Student: The target is a pyridoxamine 5'-phosphate oxidase putative domain-containing protein from Actinomycetota.

Target sequence: MSVRIDPTQVAGAVARRPFAYVITVSSDDGPHVRAVVAQWLGESFVARVGRRTTNNVEETGTATIVWPPLSVGERRHEYDDHTVIADCSAKCRDNGDSHELTAKPKGAVWHRPAK

Starting minibinder: SEDERERQFFAVLALVRALPPVREQRRSGRRLDDFDREVEEAYRRERDRRVSLREFQRIVERLGRRFGIDIEFD

Predicted structure:
Amino acid sequence: MSVRIDPTQVAGAVARRPFAYVITVSSDDGPHVRAVVAQWLGESFVARVGRRTTNNVEETGTATIVWPPLSVGERRHEYDDHTVIADCSAKCRDNGDSHELTAKPKGAVWHRPAK
Amino acid sequence: SEDERERQFFAVLALVRALPPVREQRRSGRRLDDFDREVEEAYRRERDRRVSLREFQRIVERLGRRFGIDIEFD
């Protein structure tokens, strides 16, 4: 069960969440999952990623970012027990020994907790 | 720490339903809905055995292959 988040409000919705997962796909392989720290920078999230994420993003131009619920002891507000899932347009840049993902939310939801 | 470990395991449970093949298949097939249930059951079992996060991720990858999803954790 999911409740829509306006794409412009995703940064606020995840401000207290310490880390996320970036999910990317390719035509040849199944989903690849990488833990990241995603920082909001104007209109987009920025994260350090690796080669597999970069290659997938170069093929598809998309990424899904998942912020898990807050820990039980940190929950204070209504949706703190929900996962945030954002479908993003994405691009990557080579930054020497690392790759930088830039991801702009296009759609997002509060996803109800698993029980 | 115990709290951090539990949060990381819970995070893996939460992301399973966000996986593109799972989201795509739930409209047309029910096998991938069973996948997230199997992951949840595996979490409960492995929580009691206190396996590492990396070991749990490998278990999820193996379950994914049984359901036709080649998940790779980085």
């Amino acid at each position: 069960m999911s409740v829509r988040i306006d794409p412009t409000q995703v940064a606020g919705a995840v401000a207290r969440r310490p880390f996320a997962y970036v999910i990317t796909v390719s035509s040849d392989d199944g989903p690849h999952v990488r833990a990241v720290v995603a920082q909001w920078l104007g209109e987009s999230f920025v994260a350090r990623v690796g080669r597999r994420t970069t290659n997938n993003v170069e093929e598809t131009g998309t990424a899904t970012i998942v912020w898990p619920p807050l820990s039980v002891g940190e929950r204070r507000h209504e949706y703190d027990d929900h996962t945030v899932i954002a479908d993003c347009s994405a691009k990557c840049r080579d930054n020497g020994d690392s790759h930088e993902l830039t991801a702009k939310p296009k759609g997002a939801v509060w996803h109800r907790p698993a029980k | 720490s115990e709290d951090e470990r539990e949060r990381q395991f819970f995070a893996v449970l939460a992301l399973v339903r966000a996986l593109p093949p799972v989201r795509e298949q739930r409209r047309s097939g029910r096998r991938l809905d069973d996948f997230d249930r199997e992951v949840e059951e595996a979490y409960r079992r492995e929580r009691d055995r206190r396996v590492s996060l990396r070991e749990f991720q490998r278990i999820v990858e193996r379950l994914g292959r049984r359901f036709g999803i080649d998940i790779e954790f980085d």

Every structure and binding effect here is predicted, and none is measured.

Does serine in place of the binder's Ala11, with glycine in place of Leu19, enhance binding?

Tutor: No, predicted binding falls, and the binder cannot be placed reliably. Ala11, in the first helix, rests against target Phe19, Tyr21 and Pro68; loop residue Leu19 meets target Ile23 and Pro31. Added polarity or a lost hydrophobic side chain could be responsible.

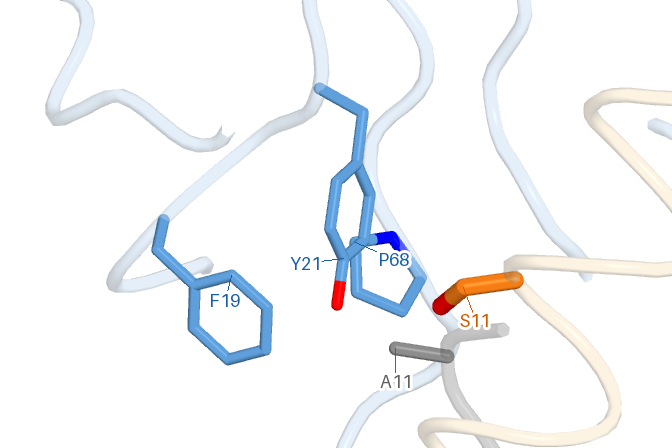
Serine in place of Ala11 near target Phe19, Tyr21 and Pro68, with the old side chain gray, the new orange and target residues blue. Only one of the repeated predictions is pictured each time, with dashes for its possible hydrogen bonds; only those that persist from model to model count as bonds in the text.

Student: What would you expect from glutamine in place of both Ala18 and Arg44?

Tutor: Probably little change in binding, so neither is kept. First-helix Gln18 retains alanine's contact with target Ile85 and adds a hydrogen bond to His111. However, third-helix residue 44 stops grazing target Lys115, and binder Ala11 loses target Phe19, perhaps offsetting the gain.

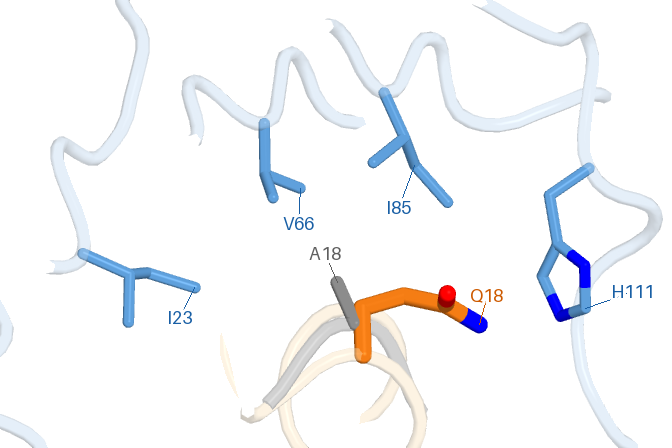
Glutamine in place of Ala18, with target Ile23, Val66, Ile85 and His111.

Student: Does valine in place of Ala11, with leucine in place of Asp70, bring stronger binding?

Tutor: No, predicted binding weakens, with no dependable placement. Branched valine may crowd alanine's niche, though loop residue Asp70, which only brushes target Gly30 and Pro31, could also matter.

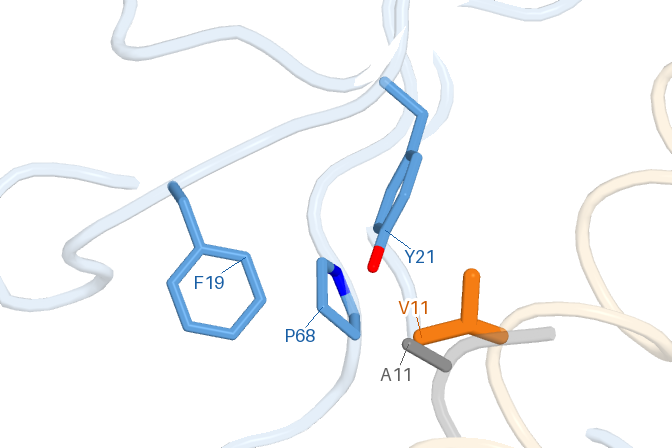
Valine in place of Ala11, with target Phe19, Tyr21 and Pro68.

Student: What's serine in place of Ala11 likely to do alone?

Tutor: Likely nothing, and the starting design remains the running best. Serine keeps only target Pro68, while binder Leu15 gains target Ile23. This tolerance suggests that the first round's loss involves Gly19.

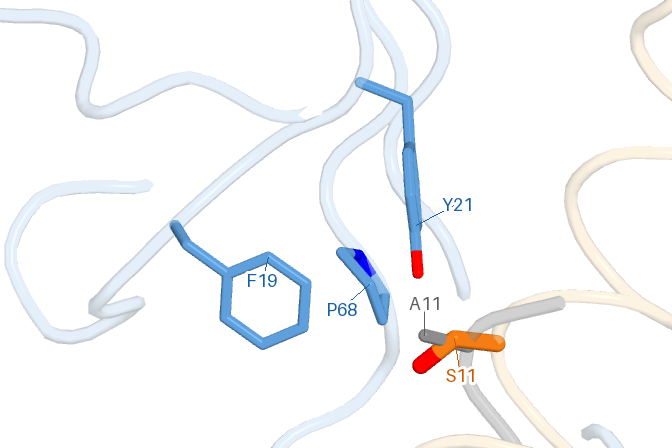
Serine in place of Ala11, with target Phe19, Tyr21 and Pro68.

Student: Does glutamine in place of both Arg17 and Glu72 enhance binding?

Tutor: Yes, predicted binding improves greatly, making this the running best. First-helix Gln17 hydrogen-bonds to target His111, which arginine simply leans against. In the tail, Gln72 keeps backbone hydrogen bonds with target Pro31 and Val33, and trades a salt bridge to Arg52 for a hydrogen bond. Neutral polar groups may suit these sites, but the credit cannot be divided.

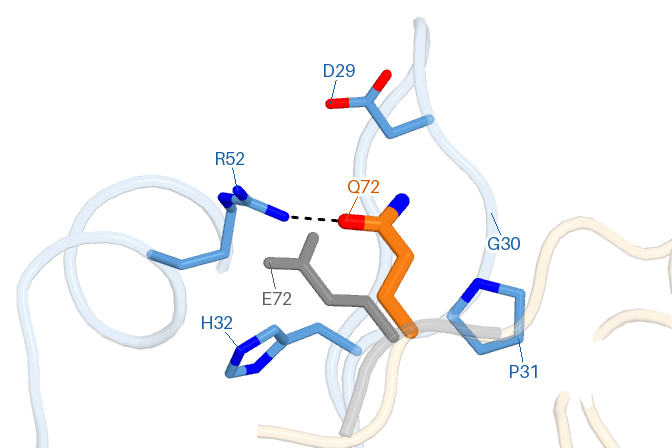
Glutamine in place of Glu72, with target Pro31, His32 and Arg52.

Student: What would you expect from leucine in place of Gln17 and lysine in place of Phe73?

Tutor: Probably much weaker binding, and the binder's position becomes uncertain. Leucine's side chain cannot hydrogen-bond to target His111, and lysine puts charge where the tail's phenylalanine covers hydrophobic target Val33. Either could hurt.

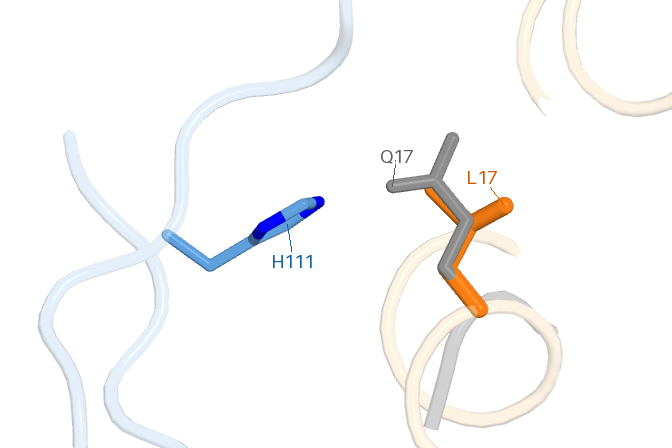
Leucine in place of Gln17, with target His111.

Student: Does glutamate in place of Asp3 bring stronger binding than the running best?

Tutor: Yes, stronger binding is predicted, and the substitution is kept. Neither residue touches the target consistently, so contacts don't explain it. Glutamate may simply suit the first helix better.

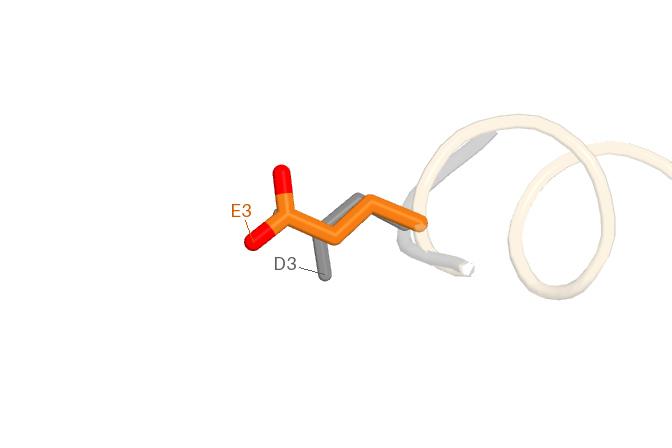
Glutamate in place of Asp3, with the old binder overlaid on the new pose and no target residue close enough to draw.

Student: What's tyrosine in place of Gln72 likely to do to binding?

Tutor: Likely diminish it sharply. The backbone pairing and contact with target His32 survive, but hydrogen bonds to target Arg52 and the Gly30 backbone disappear. The bulky ring seems a poor substitute for a flexible amide.

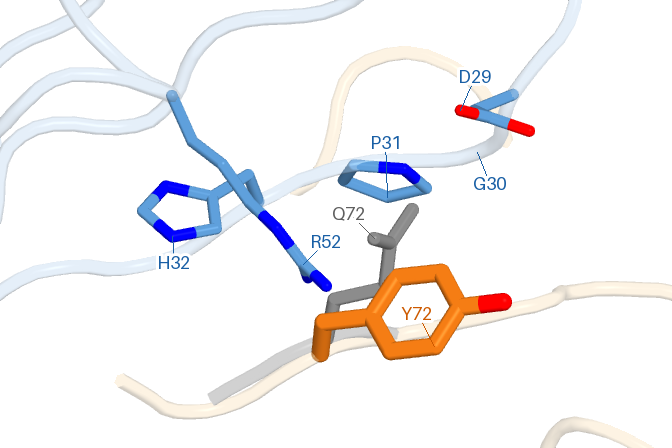
Tyrosine in place of Gln72, with target Gly30, His32 and Arg52.

Student: Does glutamate in place of Leu15 enhance binding?

Tutor: No, predicted binding drops steeply, leaving no trustworthy arrangement. This first-helix leucine sits against target Tyr21 and Val33, where burying a charge is probably costly.

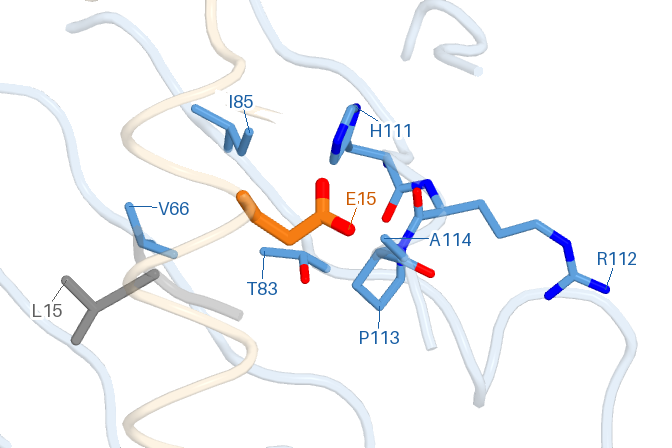
Glutamate in place of Leu15, overlaid on the earlier pose, with target Val66, Thr83, Ile85 and His111.

Student: What would you expect from proline in place of Arg23?

Tutor: Probably far weaker binding, with no clear docking position. Arg23, in the second helix, forms a salt bridge with target Asp87. Proline cannot, and may also distort the helix.

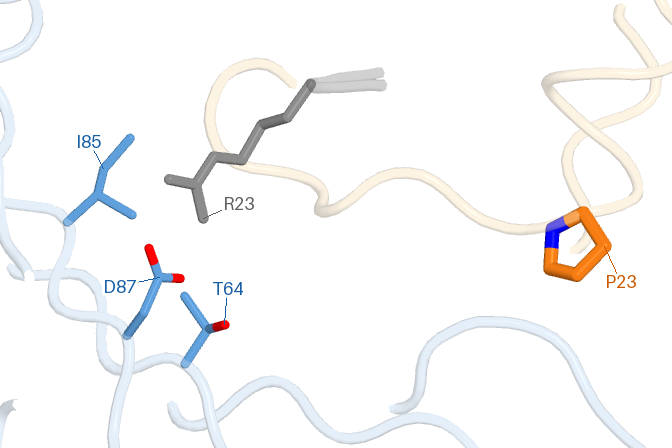
Proline in place of Arg23, overlaid on the earlier pose, with target Thr64, Ile85 and Asp87.

Student: Does threonine in place of Ala18 bring stronger binding?

Tutor: No, predicted binding weakens greatly, and placement is unreliable. Alanine nestles against target Val66 and Ile85. Since glutamine is tolerated in an earlier pair, threonine's branching near the backbone is a likelier problem than size or polarity alone.

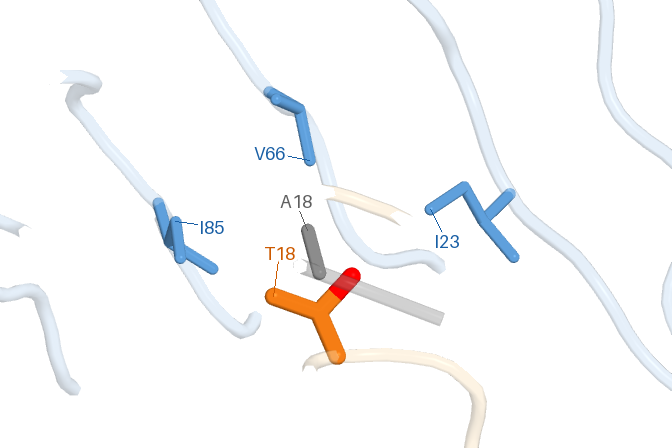
Threonine in place of Ala18, with target Ile23, Val66 and Ile85.

Student: What are glutamate in place of Gln72 and serine in place of Asp74 likely to do?

Tutor: Likely diminish binding considerably. Glu72 regains the salt bridge to target Arg52 but loses the hydrogen bond to Gly30. Terminal Ser74 hydrogen-bonds to target His32 but gives up aspartate's salt bridge to Arg34. Backbone pairing persists, so the side chains probably matter, though neither is isolated.

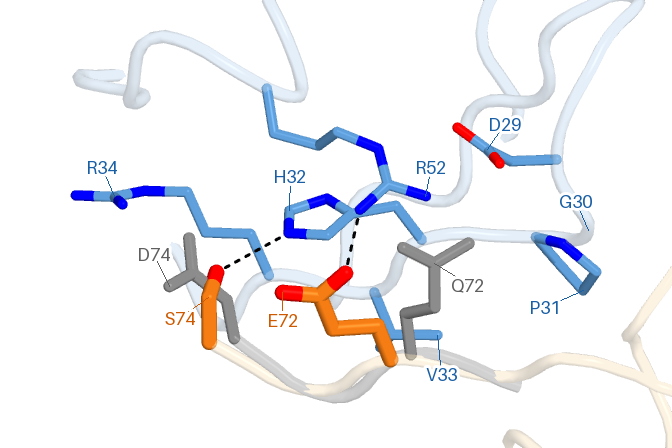
Glutamate in place of Gln72 and serine in place of Asp74, with target His32, Arg34 and Arg52.

Student: Does alanine in place of Glu24, with arginine in place of Glu40, enhance binding?

Tutor: Yes, predicted binding improves, and both join the running best. Second-helix position 24 has no lasting target contact either way. Third-helix Arg40 lies against target Ala114 and Lys115, which glutamate only skims. Binder Phe10, Ala14 and Leu15 gain target Lys115, Pro113 and Ile23 respectively, while Ala11 and Pro20 lose target Tyr21 and Val25. Closer packing against the target's tail may explain the pair's benefit.

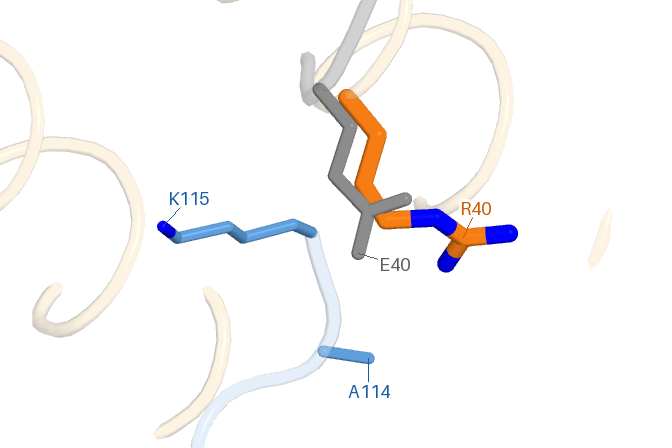
Arginine in place of Glu40, with target Ala114 and Lys115.

Student: What would you expect from proline in place of Arg23 with glutamate in place of Gln72?

Tutor: Probably much weaker binding. Pro23 gives up target Ile85 and the Asp87 salt bridge, hardly reaching Ser26. Glu72 bridges to target Arg52 but leaves His32, and the first helix loses contacts with target Pro113 and Lys115.

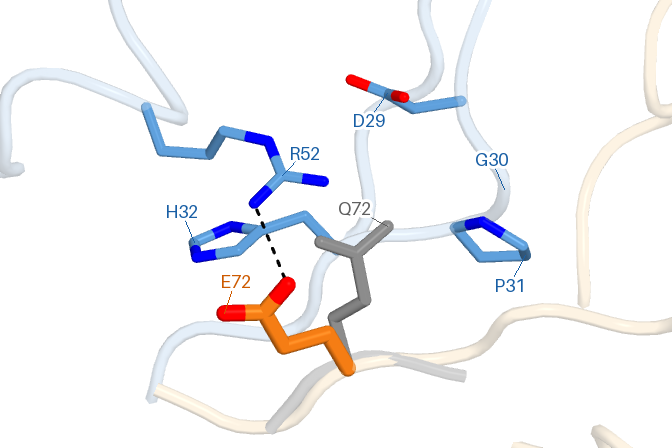
Glutamate in place of Gln72, with target Pro31, His32 and Arg52.

Student: Does proline in place of Arg23, alone on this running best, bring stronger binding?

Tutor: No, predicted binding again weakens greatly. The binder shifts, Pro23 meets target Ser27 instead of Ile85 and Asp87, and binder Phe10 loses target Pro69 and Pro113. Proline alone suffices for a large loss, so the previous round says little about Glu72.

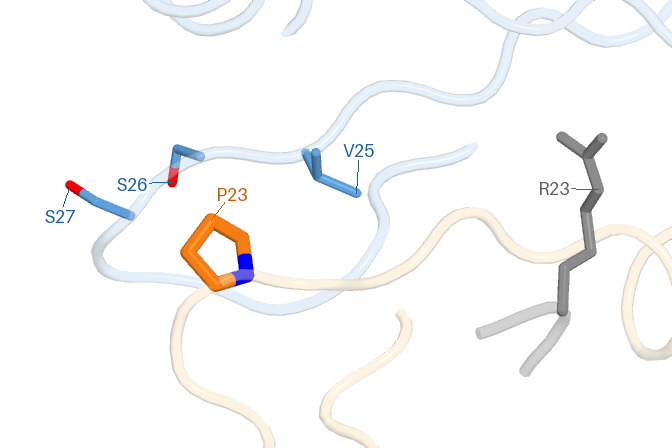
Proline in place of Arg23, with the old binder overlaid on the new pose and target Val25, Ser26 and Ser27.

Student: What are alanine in place of Phe10 and glycine in place of Pro20 likely to do?

Tutor: Likely diminish binding severely. First-helix Phe10 spans target Pro69, Pro113 and Lys115, while Pro20, opening the second helix, touches target Ile23. Neither smaller replacement holds contact, and the binder moves, probably because it loses hydrophobic surface.

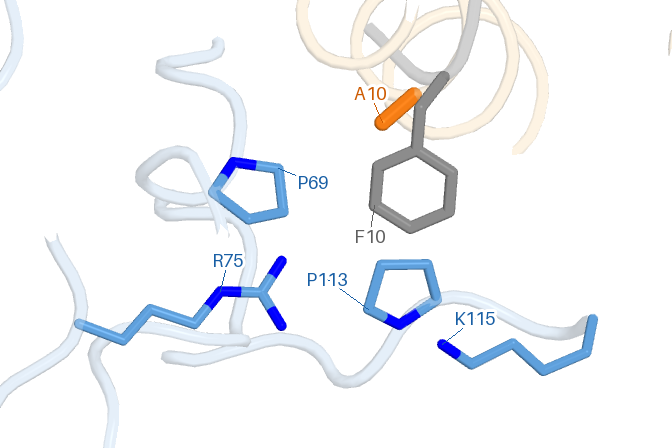
Alanine in place of Phe10, with target Pro69, Pro113 and Lys115.

Student: Which design is best overall?

Tutor: The one carrying Glu3, Gln17, Ala24, Arg40 and Gln72. Its interface is confidently modelled, and it is predicted to bind far better than the start.

Final sequence: SEEERERQFFAVLALVQALPPVRAQRRSGRRLDDFDREVREAYRRERDRRVSLREFQRIVERLGRRFGIDIQFD

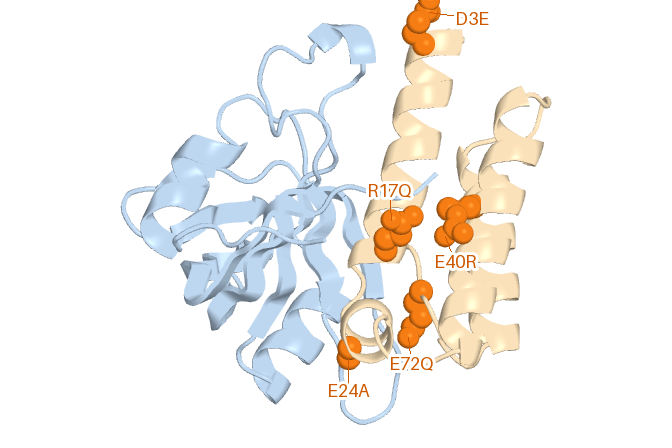
The final complex, with the target pale blue, the binder pale orange and side chains differing from the start as orange spheres.

Student: What does this target want from a binder?

Tutor: The predictions favor hydrophobic binder residues over its nonpolar surface: Phe10 against target Pro69 and Pro113, Leu15 against Tyr21, Ile23 and Val33, Leu19 and Pro20 against Ile23, and Phe73 against Val33. Small alanines suit binder positions 11 and 18.

Around these, they favor binder Arg23 and Asp74 bridging to target Asp87 and Arg34, and a tail whose backbone pairs with target Pro31 and Val33. They also favor glutamines at binder positions 17 and 72, Arg40 with Ala24, and Glu3, although several of these are supported only as pairs.

They disfavor glutamate at binder position 15, threonine at 18, proline at 23 and tyrosine at 72. On evidence from paired substitutions, they also discourage shrinking the hydrophobic side chains or giving up the terminal salt bridge.